A single histidine, which carries a phosphoryl group during bacterial sugar uptake, marked the binding site on the phosphocarrier protein HPr. The binder set against this target was a helical minibinder of 84 residues. All structures and shifts in affinity described here came from computation, not experiment.

Target sequence: MVSTTIMIDHPAGLHARPAAQFVKTAARFPCKISVRKINSEKPPANAKSPLSVLTLGVNQGDSVEIVAEGEQAQEAVDALVELVKSNFGEPAAAHS

Starting binder: SEEERRRRAKAEWLKEMLYLMLQTLREIARDGMEAYNLSRRELDGILDRFEKIIMRIEGYLDLFSEEDLRALREVKRGVREARQ

Modelled complex:
């Protein structure tokens, strides 16, 4: 079991394109991947379900915990962390 | 041209959004809101965002395949149904 906590700094949080990229990336891996919003009463979401991820309500500045269990769990967490750190493939200055 | 490359890249991005919306709406139809601990207000917020993306897609339809356009029709129907 592999876990990490990371802040989502994208202006859209985990909605729209960031959510699409997150779910797409998670779906590449065979392991079980969950994500929960820190300081939220919402249960952990299946990272491979777009509805579950969108329902978390993760906005800019919120932190999430990503947990992966099973085959390629470390690789999955690393890929999702890199996605977040790369601003979901967007230039760092592109907030407009 | 550079402008045409940007337009094609945006169309590909919008297709990714299309299929995320399609999967989301299918999950709602299959399982219902309660399976996801989802309130009416939260669902309406998601649907509002989907409608904005649908409006942007309308400017790129010439770059969408017939399969993409069928998915778009299903998404539009799914939004209407989820609003009810």
């Amino acid at each position: 079991m592999v876990s990490t906590t990371i802040m989502i700094d994208h202006p859209a949080g985990l909605h729209a394109r960031p959510a699409a990229q997150f779910v797409k990336t998670a779906a590449r891996f065979p392991c079980k991947i969950s994500v929960r919003k820190i300081n939220s009463e919402k249960p952990p979401a299946n990272a491979k379900s777009p509805l579950s991820v969108l329902t978390l309500g993760v906005n800019q500045g919120d932190s999430v915990e990503i947990v992966a269990e099973g085959e390629q769990a470390q690789e999955a967490v690393d890929a999702l962390v890199e996605l977040v750190k790369s601003n979901f493939g967007e230039p760092a200055a592109a907030h407009s | 041209s550079e402008e045409e490359r940007r337009r094609r890249a945006k169309a590909e991005w919008l297709k990714e959004m299309l299929y995320l919306m399609l999967q989301t709406l299918r999950e709602i139809a299959r399982d219902g809101m309660e399976a996801y601990n989802l309130s009416r207000r939260e669902l309406d917020g998601i649907l509002d965002r989907f409608e904005k993306i649908i409006m942007r897609i309308e400017g790129y339809l010439d770059l969408f395949s017939e399969e993409d356009l069928r998915a778009l029709r299903e998404v539009k129907r799914g939004v209407r149904e989820a609003r009810q």

Each variant was made from the running best, which at first was the starting binder.

## Variant 1: E42V and F50N

Predicted affinity held steady with E42V and F50N. On the binder's second helix, Glu42 had formed a salt bridge with target Lys42, and Phe50 had rested against target Leu54. Neither replacement kept a stable contact. Binder Thr24 gained target Pro50, while binder Tyr36 and Ile46 lost target Ser52 and Leu54, respectively. The contacts did not explain why these losses cost so little. Neither change was kept.

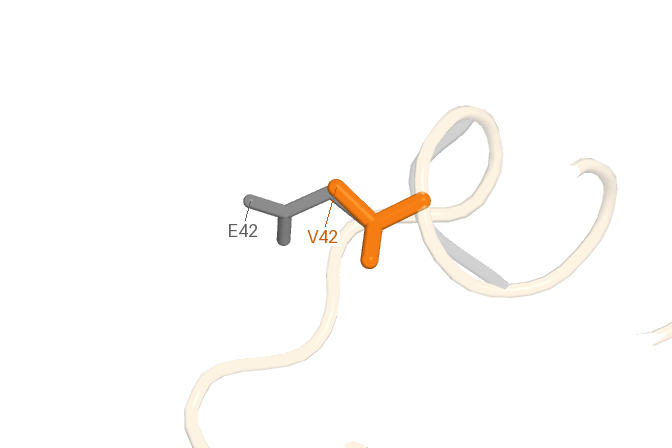
E42V, with the old binder laid onto the new pose, the old side chain gray and the new one orange; target residues, blue in other close-ups, were too distant to draw. Dashes in these pictures mark polar contacts in a single prediction; the text goes by what most predictions agree on, which may be fewer bonds.

## Variant 2: T24I and E27L

Pairing T24I with E27L made predicted affinity fall. In the first helix, binder Thr24 had touched target Leu51, while binder Glu27 had hydrogen-bonded to target Ser49 and the backbone of Leu51. The variant could not be placed reliably on the target. A leucine side chain cannot make those bonds, and isoleucine may have crowded the site, but the two effects were not separated. The pair was dropped.

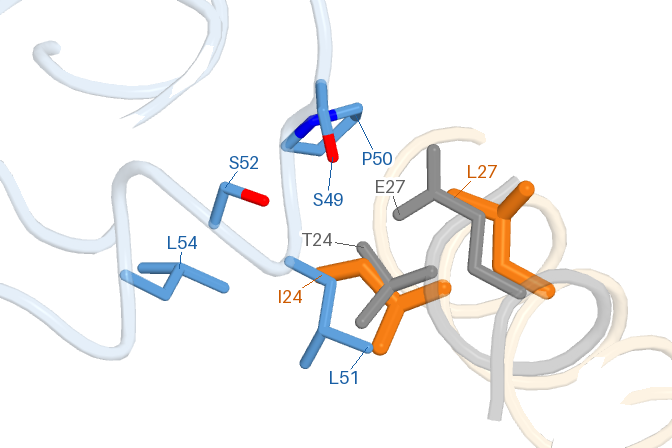
T24I and E27L beside target Ser49, Pro50, Leu51, Ser52 and Leu54.

## Variant 3: L20Y and F50N

L20Y and F50N left predicted affinity about where it was. Binder Leu20 had lain against target Ala20 and Pro50. Tyrosine kept both, reached target Ala19 and hydrogen-bonded to the Pro50 backbone, while binder Asn50 again failed to hold target Leu54. A gain may have offset a loss, or both may have been small. The running best stayed the same.

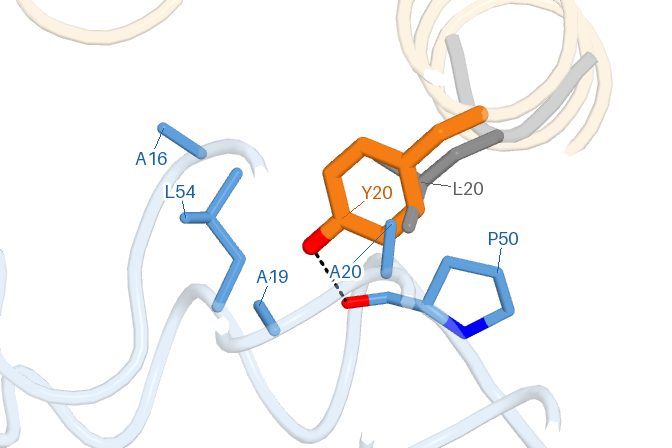
L20Y among target Ala16, Ala19, Ala20, Pro50 and Leu54.

## Variant 4: Q23L and Y36M

With Q23L and Y36M, predicted affinity fell. Binder Gln23 had leaned on target Pro50, and Tyr36, in the binder's loop, had covered target Leu51 and Ser52. No dependable model of the new complex emerged. Flexible methionine may have been a poor substitute for a flat ring, though either change could have been responsible. Both were set aside.

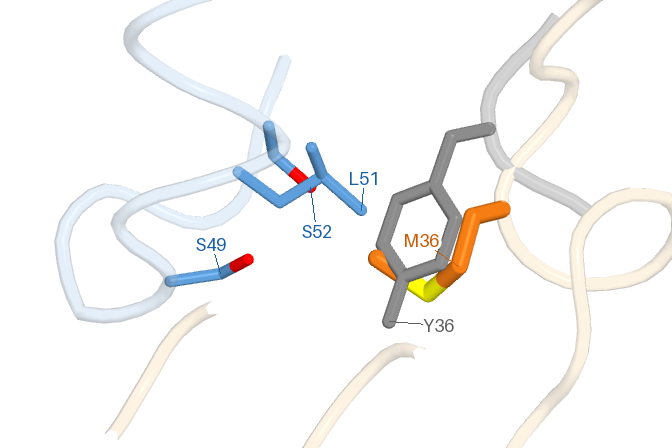
Y36M near target Ser49, Leu51 and Ser52.

## Variant 5: I46N

Predicted affinity fell with I46N alone, and the change was discarded. Ile46, on the binder's second helix, had made a hydrophobic contact with target Leu54. The new binding arrangement was uncertain, but asparagine probably suited this spot poorly: burying an amide against a leucine costs hydrogen bonds to water and supplies none in return.

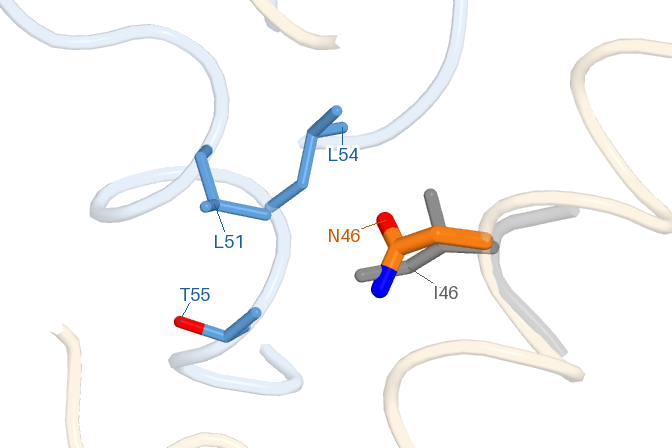
I46N with target Leu51, Leu54 and Thr55.

## Variant 6: E27M and R49L

E27M and R49L brought a fall in predicted affinity. Binder Glu27 had bonded to target Ser49 and the Leu51 backbone, and binder Arg49 to target His15, the phosphoryl carrier. The variant's position on the target was unresolved. Both replacements were nonpolar, so lost hydrogen bonds at either site offered a likely explanation. Neither was carried forward.

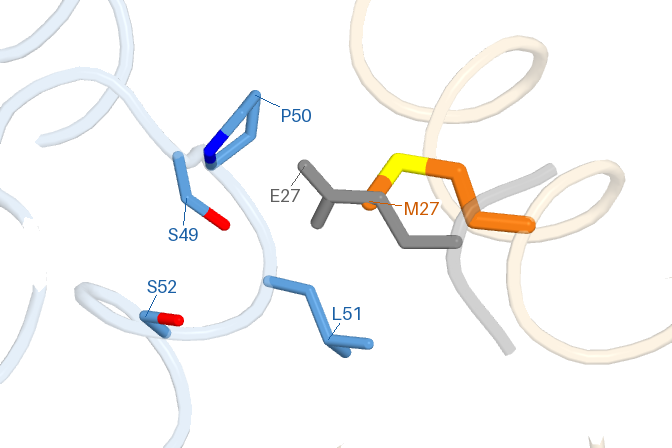
E27M next to target Ser49, Pro50, Leu51 and Ser52.

## Variant 7: T24A and I46V

Predicted affinity rose with T24A and I46V, and this variant became the running best. Binder Ala24 still met target Leu51, as threonine had, whereas binder Val46 only grazed target Leu54 and binder Tyr36 lost target Ser52. The contacts therefore did not account for the rise. Alanine favors a helix more than threonine does and has no hydroxyl to bury, which may have helped, but the changes were made together.

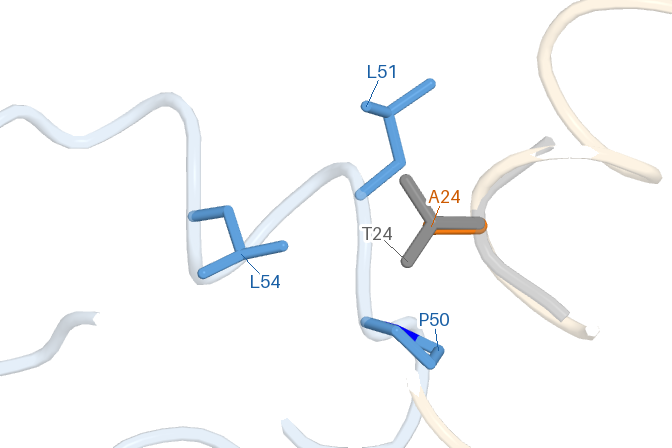
T24A facing target Pro50, Leu51 and Leu54.

## Variant 8: W13Y

W13Y made no appreciable difference to predicted affinity. In the running best, Trp13 on the binder's first helix had touched target Arg17 and Glu90. Tyrosine retained only Arg17, suggesting that the larger ring and its extra contact added little. Tryptophan stayed in place.

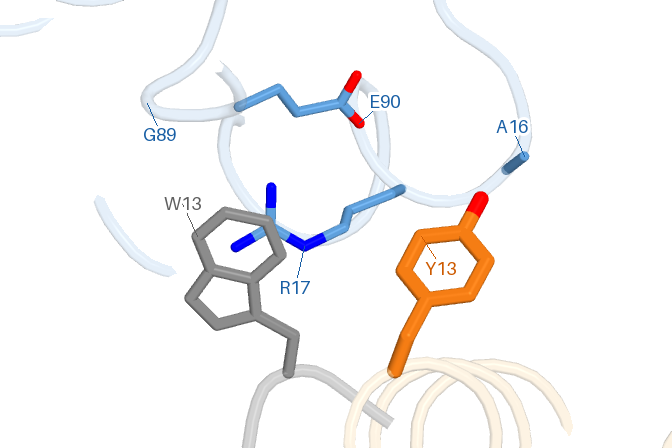
W13Y with target Ala16, Arg17, Gly89 and Glu90.

## Variant 9: E27R and Y36F

When E27R was combined with Y36F, predicted affinity fell sharply, and both were rejected. No trustworthy placement was found. Binder Glu27 had bonded to target Ser49 and the Leu51 backbone at the start of a helix, where exposed backbone NH groups favor a negatively charged acceptor. Arginine, a positive donor, probably clashed with that preference. Binder Tyr36, which had lain on Leu51, lost only its hydroxyl, but its share of the fall was unknown.

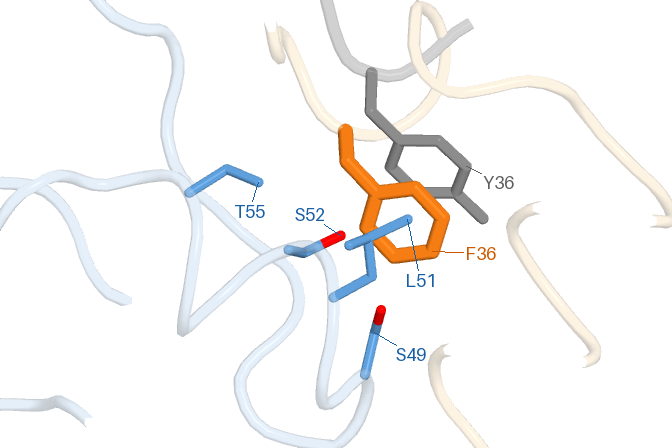
Y36F, with the variant laid onto the earlier design's pose, near target Ser49, Leu51, Ser52 and Thr55.

## Variant 10: E16W and Q23W

E16W and Q23W produced a steep fall in predicted affinity. On the first helix, binder Glu16 had made a hydrogen bond to target Gln21 and a salt bridge to target Lys24, while binder Gln23 had touched target Pro50. The new contacts could not be established. Loss of the charge pair, crowding by two large rings, or both could have disrupted the fit. The running best was unchanged.

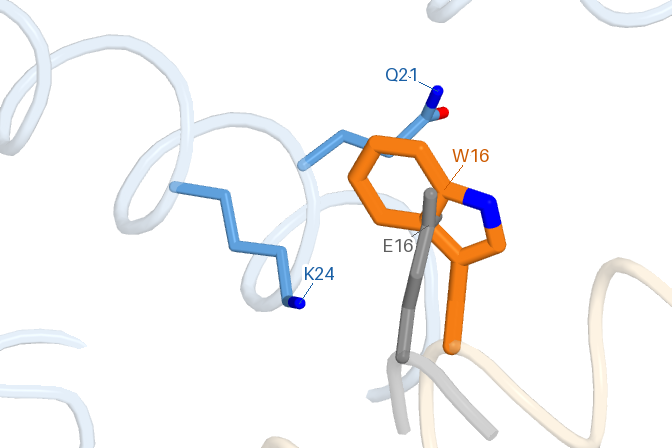
E16W opposite target Gln21 and Lys24.

## Variant 11: I28K and F50M

Predicted affinity fell after I28K and F50M, so neither was adopted. Binder Ile28 had sat against target Leu51, which lysine merely brushed, and binder Met50 lost the hold that phenylalanine had on target Leu54. Binder Arg49 also lost its bond to target His15, although new contacts formed with target Pro50 and Thr55. Since variants lacking Phe50 had held steady before, a charge beside Leu51 was a plausible but unproven cause.

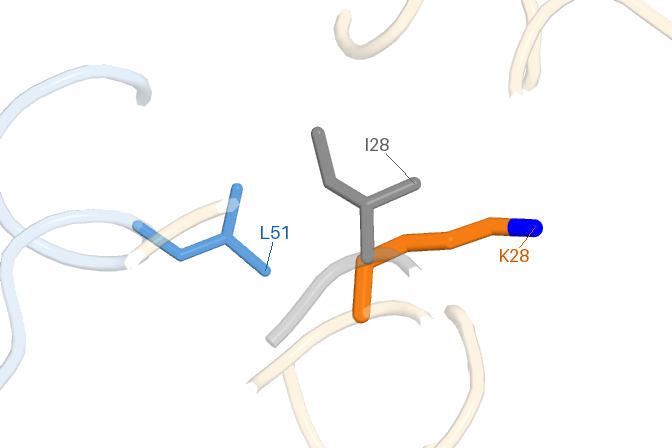
I28K beside target Leu51.

## Variant 12: Y36V

On its own, Y36V caused predicted affinity to fall. The binder's tyrosine had covered target Leu51, but valine only skimmed target Ser49, Leu51 and Ser52. Binder Glu27 also lost its packing and backbone bond with Leu51, and binder Arg49 its bond to target His15. The ring thus seemed to support contacts beyond its own, and it was retained.

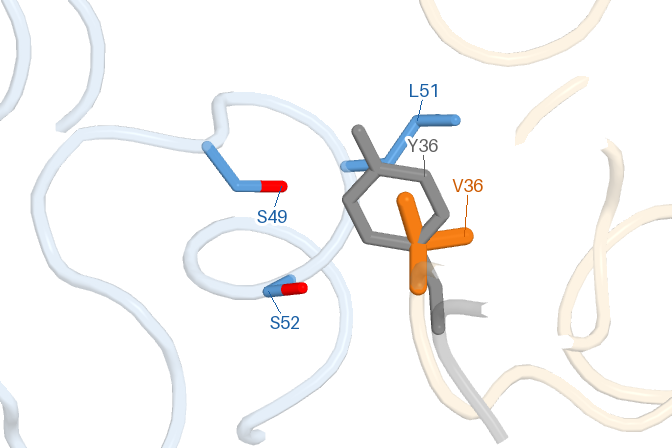
Y36V, with the old binder laid onto the new pose, near target Ser49, Leu51 and Ser52.

## Variant 13: E16Y

The single change E16Y led to a large fall in predicted affinity and was not kept. The complex could not be modelled with confidence. Tyrosine can form hydrogen bonds but lacks the charge that had paired binder Glu16 with target Lys24, and its bulk may have prevented the bond to target Gln21. Here an aromatic replacement at position 16 was costly even with binder Gln23 intact.

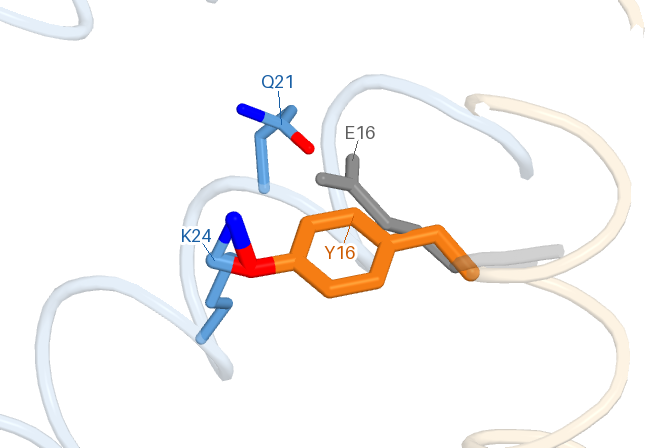
E16Y facing target Gln21 and Lys24.

## Variant 14: E27D and R49I

Predicted affinity fell steeply with E27D and R49I, and the pair was abandoned. No reliable bound structure was obtained. Aspartate preserved the charge of binder Glu27 but was one carbon shorter, perhaps too short to reach target Ser49 and the Leu51 backbone. Isoleucine also could not reproduce the bond from binder Arg49 to target His15, so reach was only one possible cause.

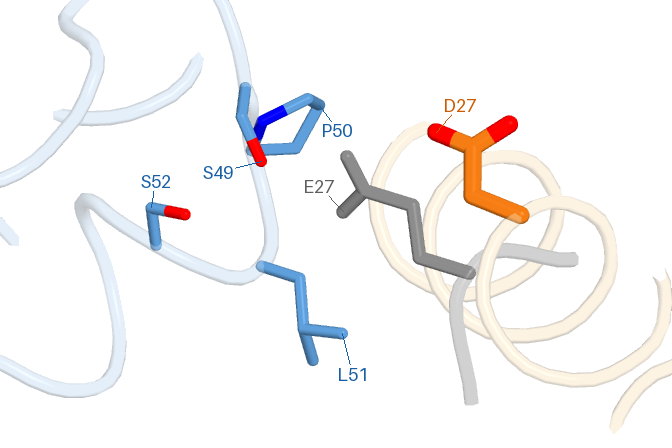
E27D with target Ser49, Pro50, Leu51 and Ser52.

## Variant 15: V46F and R49I

For V46F with R49I, predicted affinity fell. Binder Phe46 pressed against target Leu54 and Thr55, where valine had scarcely reached Leu54, but binder Ile49 gave up arginine's contacts with target His15. That loss may have outweighed the added packing, or the ring may itself have been too bulky. Neither change went forward.

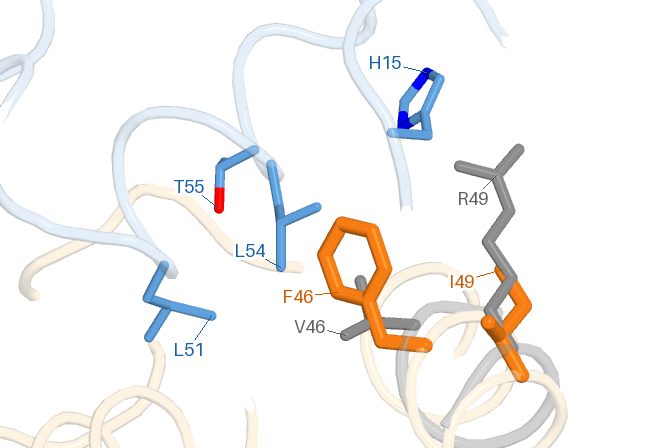
V46F and R49I near target His15, Leu51, Leu54 and Thr55.

## Variant 16: L20F

With L20F, predicted affinity rose sharply, giving a new running best. Binder Leu20 had by then been touching target Ala20, Val23 and Pro50. Phenylalanine kept these and added target Ala19 and Leu54, apparently filling the hydrophobic hollow between two target helices more completely. Binder Gln23 gained a bond to the backbone of target Lys48 and binder Tyr36 regained target Ser52, while binder Arg49 stopped packing against target His15.

The similar ring in L20Y had brought no rise. Its hydroxyl may have fitted less well, or the accompanying F50N may have masked a benefit.

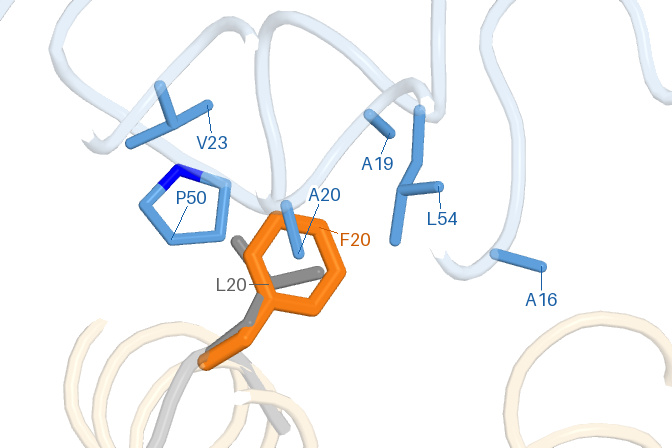
L20F among target Ala16, Ala19, Ala20, Val23, Pro50 and Leu54.

## Variant 17: W13D and M17Q

W13D and M17Q together gave a rise in predicted affinity, and both joined the running best. Binder Trp13 had been left with only a glancing contact to target Arg17, whereas aspartate settled against it and offered an opposite charge. Binder Gln17 kept methionine's contact with Arg17 but not with target Ala16, which binder Ile53 now touched. Binder Arg49 returned to packing against target His15, and binder Tyr36 lost target Ser52. Polar partners probably suited the arginine, though neither change could be credited alone.

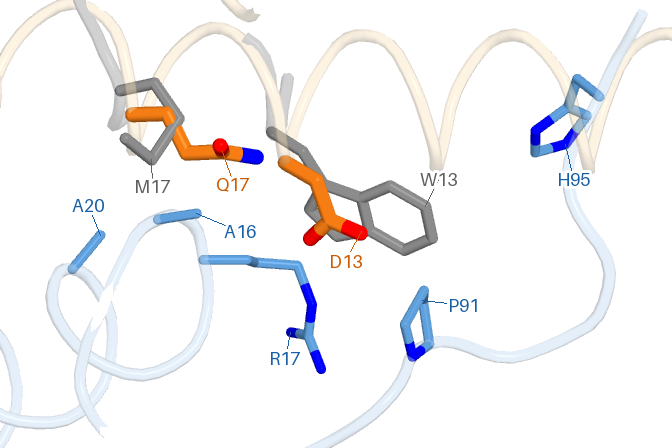
W13D and M17Q with target Ala16, Arg17, Ala20, Pro91 and His95.

## Variant 18: V46I

Predicted affinity rose when V46I restored the starting residue, and the change was kept. In this background both valine and isoleucine contacted target Leu54, and with isoleucine binder Ala24 also reached target Pro50. The extra carbon probably made the fit snugger. This hinted that T24A had driven the rise in variant 7, although the surrounding sequence had changed since.

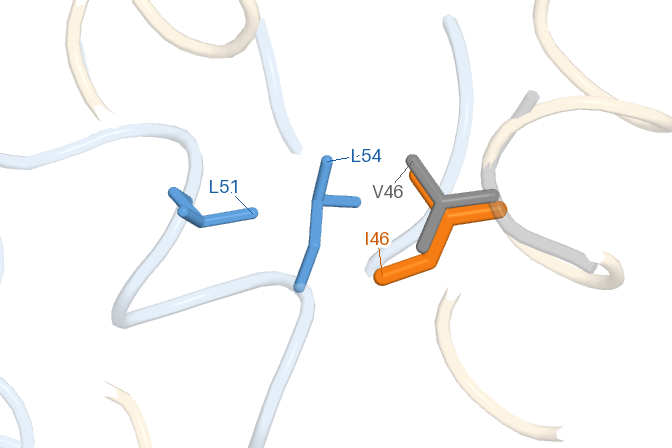
V46I beside target Leu51 and Leu54.

## The resulting design

Variant 18 was the best overall. It differed from the start by W13D, M17Q, L20F and T24A, with much higher predicted affinity and a confidently modelled interface.

Final binder: SEEERRRRAKAEDLKEQLYFMLQALREIARDGMEAYNLSRRELDGILDRFEKIIMRIEGYLDLFSEEDLRALREVKRGVREARQ

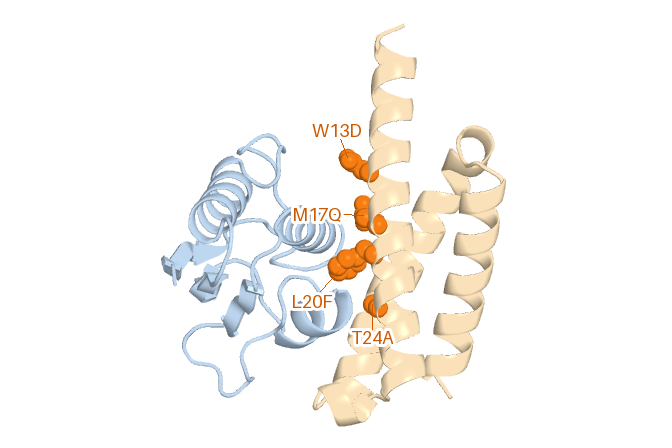
The whole final complex, with the target pale blue, the binder pale orange and the side chains that differed from the start as orange spheres.

## What HPr asked of a binder

The predictions favored a closely fitted hydrophobic center. Phenylalanine at binder position 20 spanned target Ala19, Ala20, Val23, Pro50 and Leu54. A small Ala24, a nonpolar Ile28 and an aromatic Tyr36 on the binder surrounded target Leu51, and isoleucine served better than valine or asparagine at binder position 46, against target Leu54.

Around that center, they favored matched polar groups: binder Glu16 for target Gln21 and Lys24, and binder Glu27 for target Ser49 and the Leu51 backbone. In the final model, binder Asp13 formed a salt bridge with target Arg17, and binder Gln17 bonded to that arginine's backbone. Binder Arg49 seemed worth keeping beside target His15, though it was never changed alone, while binder Glu42 and Phe50 appeared less demanding.

The predictions argued against an aromatic ring at binder position 16, a small side chain such as valine at 36 and a polar one at 46. Less directly, because those changes came in pairs, they also argued against placing a charge at binder position 28 or giving up the length and charge of glutamate at 27.